The target is a DUF86 domain-containing protein from Alphaproteobacteria.

Target sequence: MSSSFPRARFADIIDNAEAIEFYLRGIDRAAFARDRMRKDAVERCLERISEAARRIGPLAAELFPDVDWSAVRGFGNIARHEYERVSADVIWRIATLELPPVTDAARRALSLLPDDPT

Starting binder sequence: DLTAEELKEKLKELAEKMNAVYESEDYEDVVAASDDEDEVEAFESMRLYLNSLIESLENHELSEEELRAFRIVYEYAARLLEKMEEKQRRYRAR

Co-folded model of the target and the binder:
């Protein structure tokens, strides 16, 4: 399976975004900040979303120019770079405010693009 | 602006050109001489994707949104082909 097939990479974004939504269900920012395991899980999902966006390449920005795909590709770097004191505020903001329009674009991509070849 | 049928025809022509590059006798040598793994992977993935897209579009009426998206896919794929054709020309000229 090609790592650059666009529909599959948009599906990866959705899968990880939905995992983040599940991890954050029923908690607020303060609870998130105190929960190291949940923070680590969200960070890993953001890394996967960032990698999927990198593999889609310029096509993502061309299809969905209202989304800042450069920022999306940076999510993983933010998580890795702040390895012991990454602010829970930064991760919370990315997961709750910046990610939803990306997820919406990825869902639209799945409805527009035919299945990747087998 | 292309009509839906014009776009489908251009997608078919583009896929044929991409297949011709991929199936050329020196393709593997051209790829090996290139130091651009991401561009080669993008070309190969888009070639397969375009062939699949064309089959799915047979007798499929395109919405306005789909027409816009597939024009973008066409232009992106065309750029990948141009890059691959440049690699091919440089290799053959050596």

All structures and changes in binding described here are computed predictions, and none has been confirmed by measurement.

## Variant 1: positions 41, 49 and 53

Do three substitutions in the binder, isoleucine in place of Glu41, arginine in place of Tyr49 and phenylalanine in place of Leu53, do anything to binding?

Prediction: Yes, they weaken it greatly, and the variant cannot be placed reliably on the target. In the parent sequence, Glu41 hydrogen-bonds to the target's Ser3 and Ser4, which an isoleucine side chain cannot do. Tyr49 rests against the target's Pro6 and Pro114, and Leu53 also meets that Pro114. Charge or extra bulk may suit these prolines poorly, but no single substitution can be blamed.

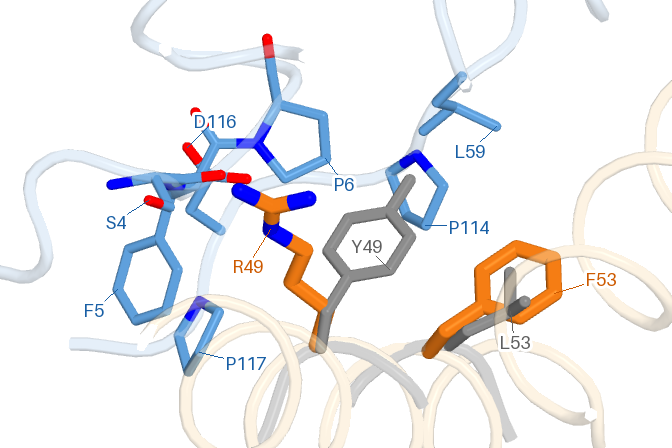
Arginine in place of Tyr49 and phenylalanine in place of Leu53, overlaid on the parent's pose near target Pro6 and Pro114, with old side chains gray, new ones orange and target residues blue. Each close-up shows one of several predicted models, with close polar atoms joined by dashes; the description keeps to bonds found in a majority of the models.

## Variant 2: position 76

Before it is ordered, does asparagine in place of Tyr76 look likely to hurt binding?

Prediction: Yes, binding suffers badly, and no dependable complex emerges. Tyr76, on the binder's fourth helix, lies against the target's Pro58 and Leu59. A short, polar asparagine probably cannot cover this nonpolar patch as the ring does.

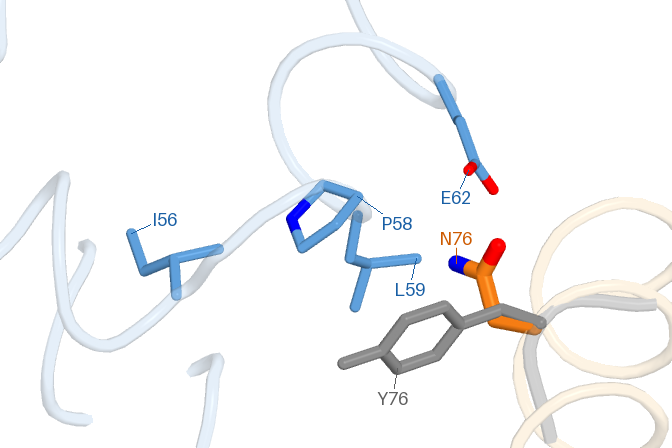
Asparagine in place of Tyr76, overlaid on the parent's pose near target Pro58 and Leu59.

## Variant 3: positions 48, 69 and 79

Would you expect isoleucine in place of Leu48, valine in place of Ala69 and histidine in place of Arg79 to destabilise the complex?

Prediction: Yes, severely, leaving the binder's position uncertain. In the parent, Leu48 contacts the target's Phe5, Ala69 grazes its Leu63 and Leu112, and Arg79 forms a salt bridge with its Glu62. Histidine, shorter and mostly uncharged, would probably lose that bridge, though the two added branched side chains may also matter.

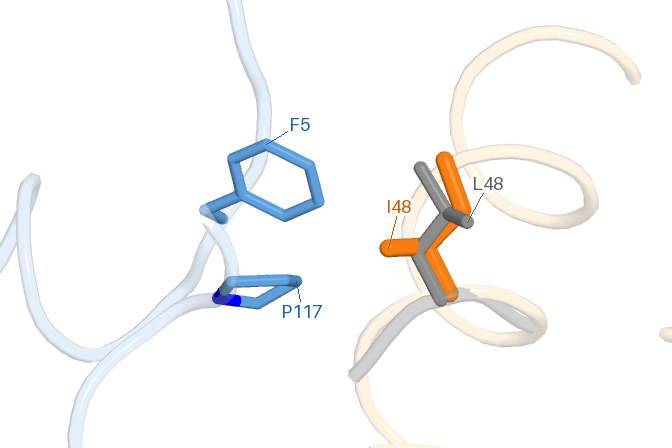
Isoleucine in place of Leu48, with target Phe5 and Pro117.

## Variant 4: positions 38, 46, 72 and 73

Would a binder with glutamate in place of Asp38, histidine in place of Met46, glutamine in place of Ile72 and serine in place of Val73 beat the parent sequence?

Prediction: Probably not; it falls far short, with no trustworthy pose. The parent's Ile72 sits against the target's Glu62 and Leu63. Met46 and Val73 brush the target's Leu59, and Asp38 just reaches its Arg54. Making the side chains around those leucines polar plausibly removes hydrophobic cover.

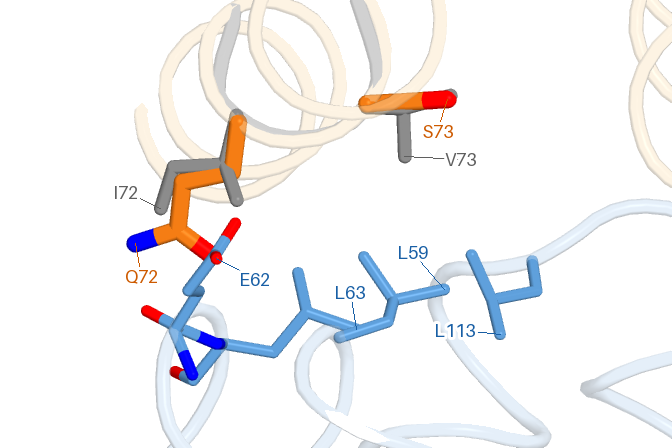
Glutamine in place of Ile72 and serine in place of Val73, overlaid on the parent's pose near target Leu59, Glu62 and Leu63.

## Variant 5: positions 38, 49, 52 and 65

Is binding damaged by glutamate in place of Asp38, leucine in place of Tyr49, glycine in place of Ser52 and isoleucine in place of Glu65?

Prediction: It is, heavily, and no clear binding mode remains. The binder gives up the Tyr49 ring between the target's prolines and the Glu65 charge that pairs with the target's Arg108. Ser52 hydrogen-bonds to the backbone of the target's Asp115, whereas glycine has no side chain and tends to loosen helices. Any of these could contribute.

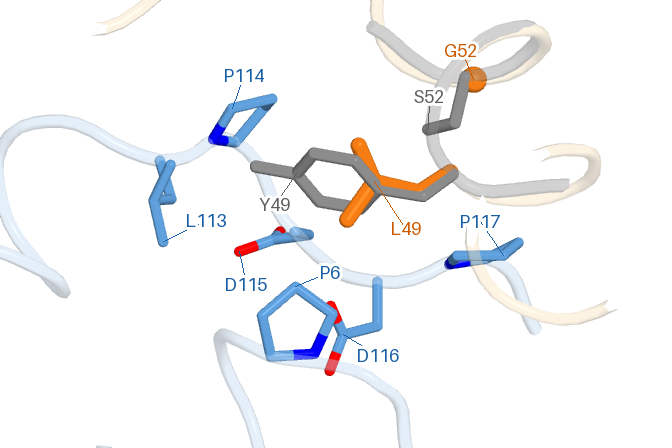
Leucine in place of Tyr49 and glycine in place of Ser52, overlaid on the parent's pose near target Pro6, Pro114 and Asp115.

## Variant 6: positions 41, 65, 69 and 70

Do aspartate in place of Glu41, arginine in place of Glu65, lysine in place of Ala69 and methionine in place of Phe70 strengthen the binder's hold?

Prediction: No, binding gets much weaker, and the variant cannot be positioned with confidence. Arg65 would face the like charge of the target's Arg108, and Lys69 would bring charge beside its leucines. The shorter Asp41 may miss the target's serines, while the Phe70 ring leaves the target's Pro114. These possible causes cannot be separated.

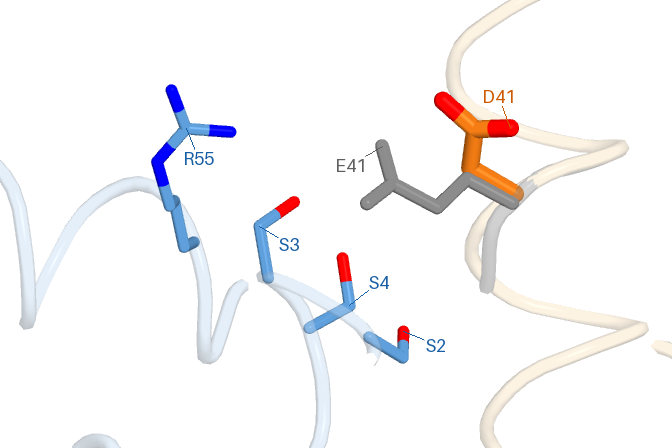
Aspartate in place of Glu41, overlaid on the parent's pose near target Ser3, Ser4 and Arg55.

## Variant 7: position 31

Does alanine in place of Val31 do anything to binding at all?

Prediction: Not really, it is about neutral. This position is on the binder's second helix, and neither side chain makes lasting contact with the target, which probably explains the indifference. The parent keeps valine.

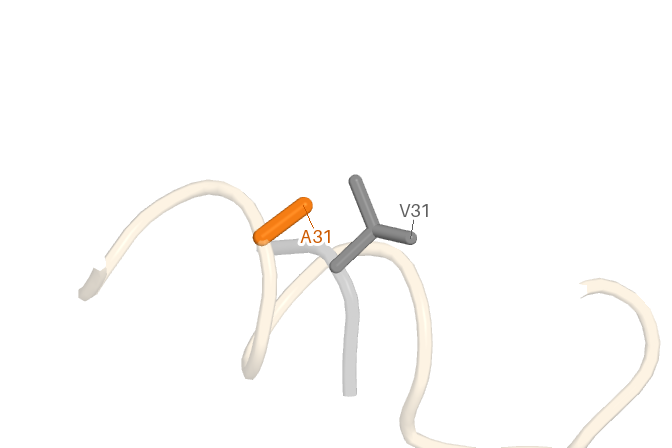
Alanine in place of Val31, with no target residue near enough to draw.

## Variant 8: positions 38, 49 and 65

Before committing to alanine in place of Asp38, phenylalanine in place of Tyr49 and tyrosine in place of Glu65, should we expect them to hurt binding?

Prediction: Yes, binding suffers greatly, with no reliable pose. Phenylalanine keeps a ring for the target's prolines and lacks only the hydroxyl. The other substitutions remove negative charges near the target's Arg54 and Arg108, so this result does not show that the hydroxyl is essential.

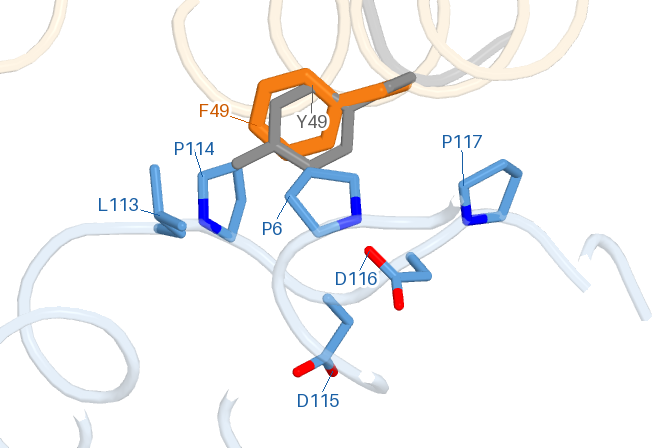
Phenylalanine in place of Tyr49, overlaid on the parent's pose near target Pro6, Pro114 and Asp116.

## Variant 9: positions 38, 48 and 70

Would you expect glutamate in place of Asp38, glutamine in place of Leu48 and valine in place of Phe70 to destabilise the complex?

Prediction: No, the complex is likely stabilised, and this becomes the parent sequence. The substituted residues' own contacts do not explain the gain: Glu38 and Val70 make no lasting ones, and Gln48 only skims the target's Met1, Ser4 and Phe5.

Elsewhere, the binder's Glu41 and Ser45 lose hydrogen bonds to the target's serines. Its Ser52 reaches the target's Phe5, Glu55 meets the target's Pro117, and Ser56 bonds to the backbone of the target's Asp115. The binder may be settling differently against the target's tail.

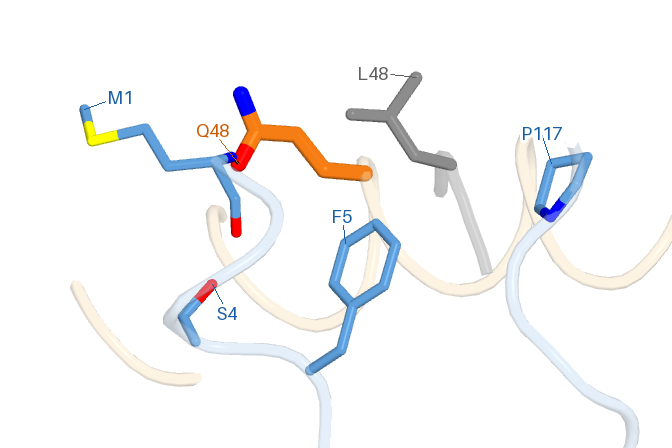
Glutamine in place of Leu48, with target Met1, Ser4 and Phe5.

## Variant 10: positions 48 and 69

If built, would a binder with leucine in place of Gln48 and valine in place of Ala69 beat the parent sequence?

Prediction: Most likely, yes, and both substitutions are carried forward. Leu48 regains a nonpolar contact with the target's Phe5, a natural partner for leucine. Val69 meets the target's Leu63 and Leu113 as well as the Leu112 that alanine touched. The binder's Glu38 now pairs with the target's Arg54, and Glu41 recovers its serine hydrogen bonds, although Tyr49 and Ser52 lose some contact. This variant alone cannot say which substitution helps.

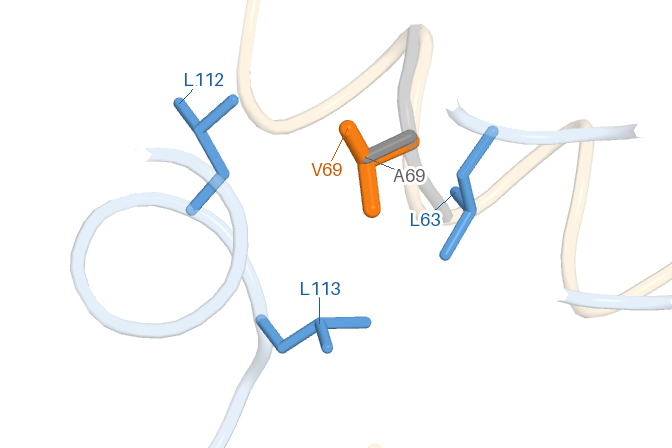
Valine in place of Ala69, with target Leu63, Leu112 and Leu113.

## Variant 11: positions 38, 53 and 72

Is binding damaged by tryptophan in place of Glu38, tyrosine in place of Leu53 and tyrosine in place of Ile72?

Prediction: It is, severely, and no convincing complex forms. Tryptophan cannot keep the salt bridge to the target's Arg54. The tyrosines may also crowd places where smaller side chains fit, against the target's Pro114 and its Glu62 and Leu63.

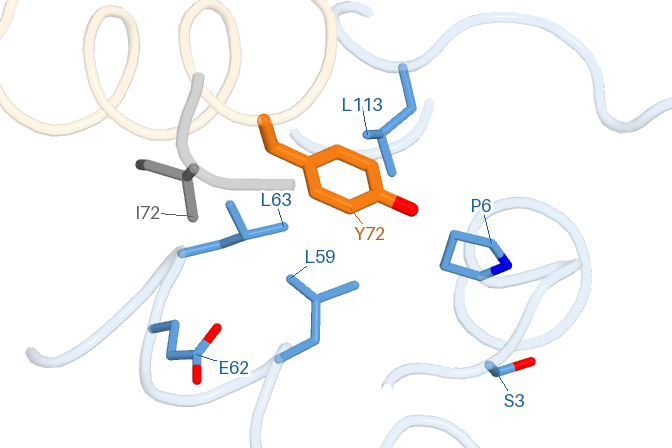
Tyrosine in place of Ile72, with target Leu59, Glu62 and Leu63.

## Variant 12: position 41

Does lysine in place of Glu41 strengthen how the binder holds the target?

Prediction: No, binding gets far weaker. Glutamate hydrogen-bonds to the target's Ser3 and Ser4, while lysine finds no steady partner. The binder's Glu65 also loses its bridge to the target's Arg108. With the target's Arg55 nearby, a positive charge is probably unwelcome here.

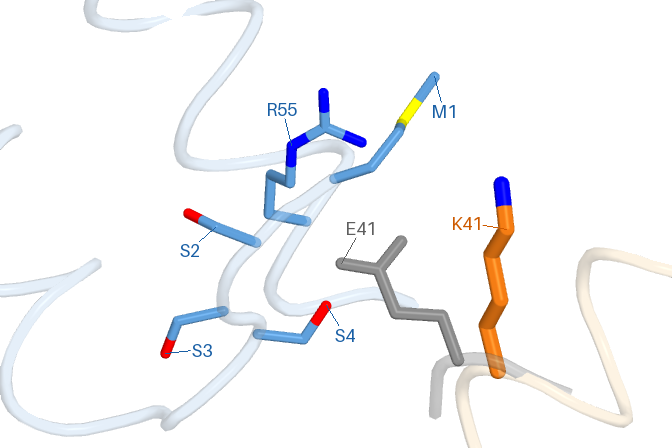
Lysine in place of Glu41, with target Ser3, Ser4 and Arg55.

## Variant 13: position 65

Does tyrosine in place of Glu65, by itself, do anything to binding?

Prediction: Yes, it weakens it greatly. Tyrosine still touches the target's Leu112, but the salt bridge to its Arg108 becomes a hydrogen bond. The binder's Glu66 and Val69 lose contact with the target's Leu112 and Leu63 respectively, and Ser45 loses its bond to the target's Ser2. Lost charge pairing and added bulk may both contribute.

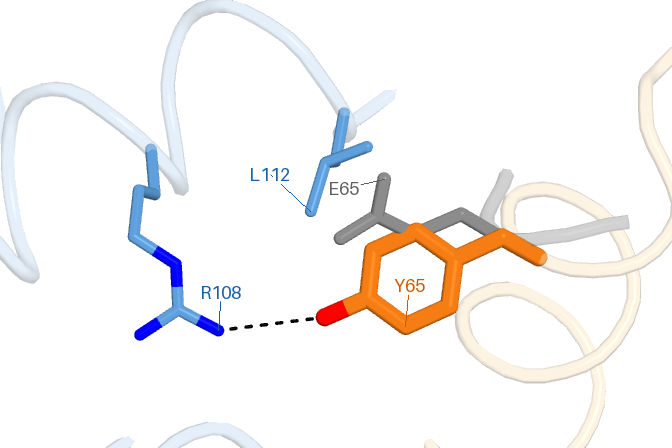
Tyrosine in place of Glu65, with target Arg108 and Leu112.

## Variant 14: positions 45, 52 and 80

Before they are ordered, do aspartate in place of Ser45, alanine in place of Ser52 and valine in place of Leu80 look likely to hurt binding?

Prediction: Yes, binding suffers badly. Asp45 gains a salt bridge to the target's Arg55 but lacks serine's contacts with its Ser2 and Ser4. The binder's Glu41 also leaves the serines for the target's Arg54 and Arg55. Ala52 cannot keep the hydrogen bond to the target's Asp115 backbone, and position 80 stays off the interface. New salt bridges apparently do not make up for the losses.

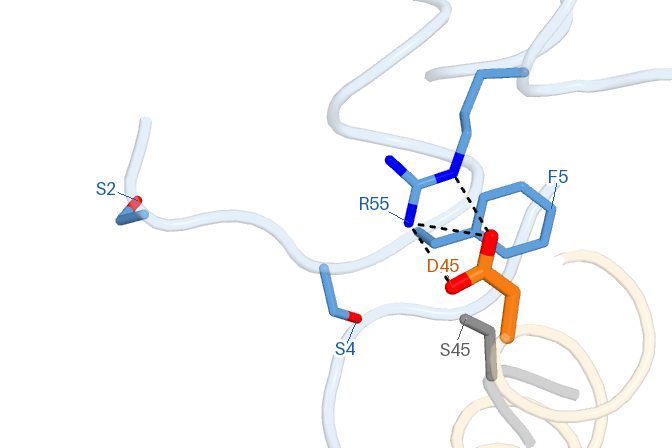
Aspartate in place of Ser45, with target Ser2, Ser4, Phe5 and Arg55.

## Variant 15: position 53

Would you expect glutamine in place of Leu53 to destabilise the complex?

Prediction: Yes, strongly, and the binder's placement becomes uncertain. Leucine lies against the nonpolar ring of the target's Pro114, which offers little to a polar amide. The variants with aromatic residues here also fare poorly, albeit with other substitutions, so a medium-sized aliphatic side chain seems the best fit.

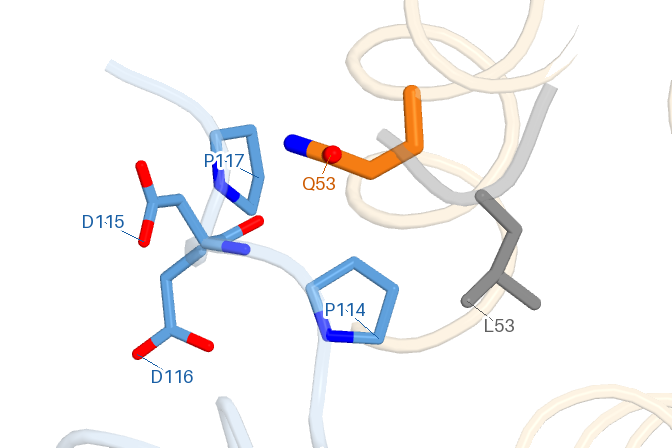
Glutamine in place of Leu53, overlaid on the parent's pose near target Pro114 and Asp115.

## Variant 16: position 69

Would a binder with alanine in place of Val69 beat the parent sequence?

Prediction: Most likely, yes, and it becomes the new parent. Alanine only grazes the target's Leu63, Leu112 and Leu113, where valine made fuller contact. However, the binder's Val73 now reaches the target's Leu59, and Ser45 trades its bond to the target's Ser2 for one to the Ser4 backbone, while Glu41 loses some serine contact.

The smaller, helix-favoring residue may let the helix sit better. This also suggests that the gain in variant 10 comes from Leu48.

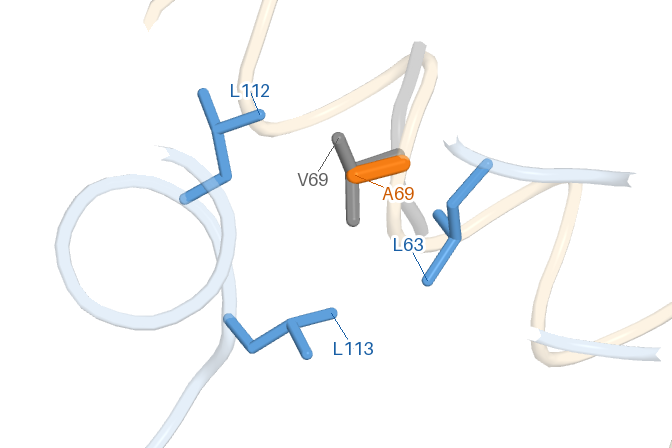
Alanine in place of Val69, with target Leu63, Leu112 and Leu113.

## Variant 17: positions 65 and 72

Is binding damaged by tyrosine in place of Glu65 and asparagine in place of Ile72?

Prediction: It is, heavily, with no dependable pose. Glu65 only brushes the target's Leu112 in this parent, but tyrosine there is already predicted to be costly in variant 13. Asparagine probably adds to the harm by removing nonpolar contact with the target's Glu62 and Leu63.

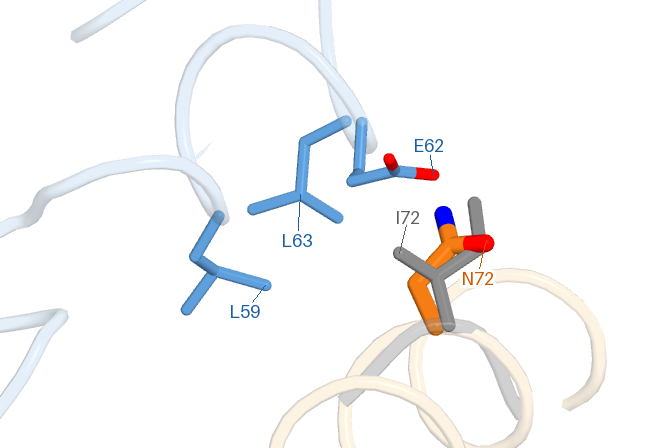
Asparagine in place of Ile72, overlaid on the parent's pose near target Leu59, Glu62 and Leu63.

## Variant 18: position 66

Does threonine in place of Glu66 strengthen the binder's hold?

Prediction: No, binding gets weaker. Glutamate rests against the target's Leu112, presumably through its carbon chain, whereas the shorter threonine scarcely reaches it. The binder's Ala69 makes closer contact with that leucine, apparently without compensating.

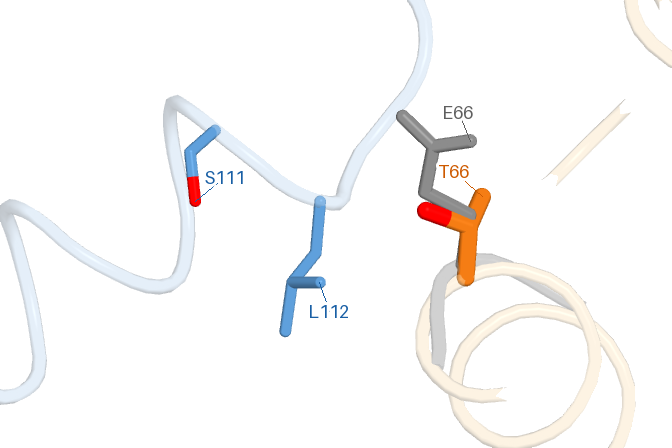
Threonine in place of Glu66, with target Ser111 and Leu112.

## Variant 19: positions 38, 52, 56 and 85

Do aspartate in place of Glu38, asparagine in place of Ser52, alanine in place of Ser56 and arginine in place of Glu85 do anything to binding?

Prediction: Yes, they strengthen it, and all are kept. Asn52 retains serine's hydrogen bond to the target's Asp115 backbone, adds one to its Asp116 backbone and touches its Pro117. Asp38 preserves the bridge to the target's Arg54, Ala56 stays against the target's Pro114, and position 85 makes no lasting contact.

The binder's Met46 also gains contact with the target's Pro6, and Tyr49 with its Pro114 and Pro117. An amide suits exposed backbone, so Asn52 is a plausible contributor, but its effect is not isolated.

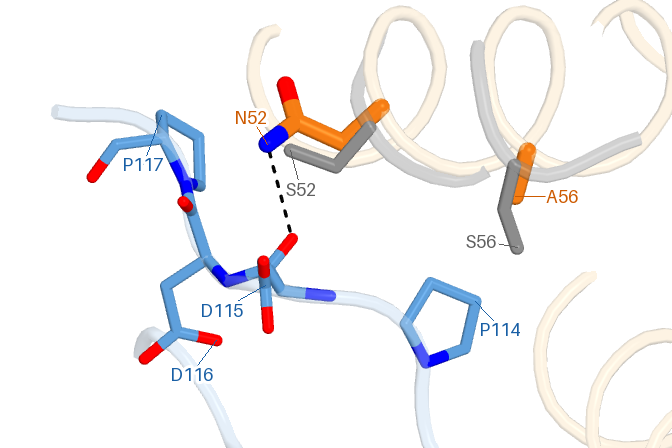
Asparagine in place of Ser52 and alanine in place of Ser56, with target Pro114, Asp115, Asp116 and Pro117.

## What the predictions favor

Variant 19 is the best design overall, predicted to bind far better than the start and with a confidently modelled interface. It differs from the start by Asn52, Ala56, Val70 and Arg85.

Final binder sequence: DLTAEELKEKLKELAEKMNAVYESEDYEDVVAASDDEDEVEAFESMRLYLNNLIEALENHELSEEELRAVRIVYEYAARLLEKMREKQRRYRAR

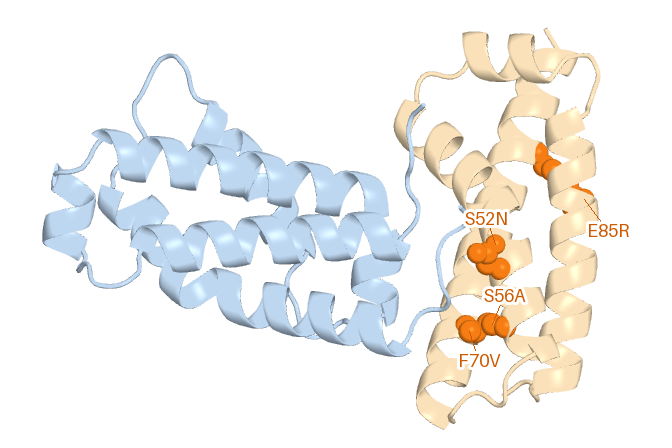
The whole final complex, with the target pale blue, the binder pale orange and side chains that differ from the start as orange spheres.

On the binder's third helix, the predictions favor acidic residues at 38 and 41, facing the target's Arg54, Arg55 and Ser4, and a small hydrogen-bonding serine at 45. Leu48 covers the target's Phe5, while Met46, Tyr49, Leu53 and Ala56 meet its prolines. Position 52 appears to want a side chain that can hydrogen-bond to the backbone of the target's tail.

On the fourth helix, they favor Ile72, Val73 and the Tyr76 ring against the target's Pro58, Leu59 and Leu63, with Arg79 pairing with its Glu62. Val70 touches the target's Pro114 in the final model. Glutamates are best kept at 65 and 66, near the target's Arg108 and Leu112, and alanine is preferred to valine at 69.

The clearest things to avoid are lysine at 41, tyrosine at 65, threonine at 66 and small or medium polar amides at 53 and 76. Extra contacts or salt bridges do not guarantee better predicted binding, since they can come at the expense of the fit around them.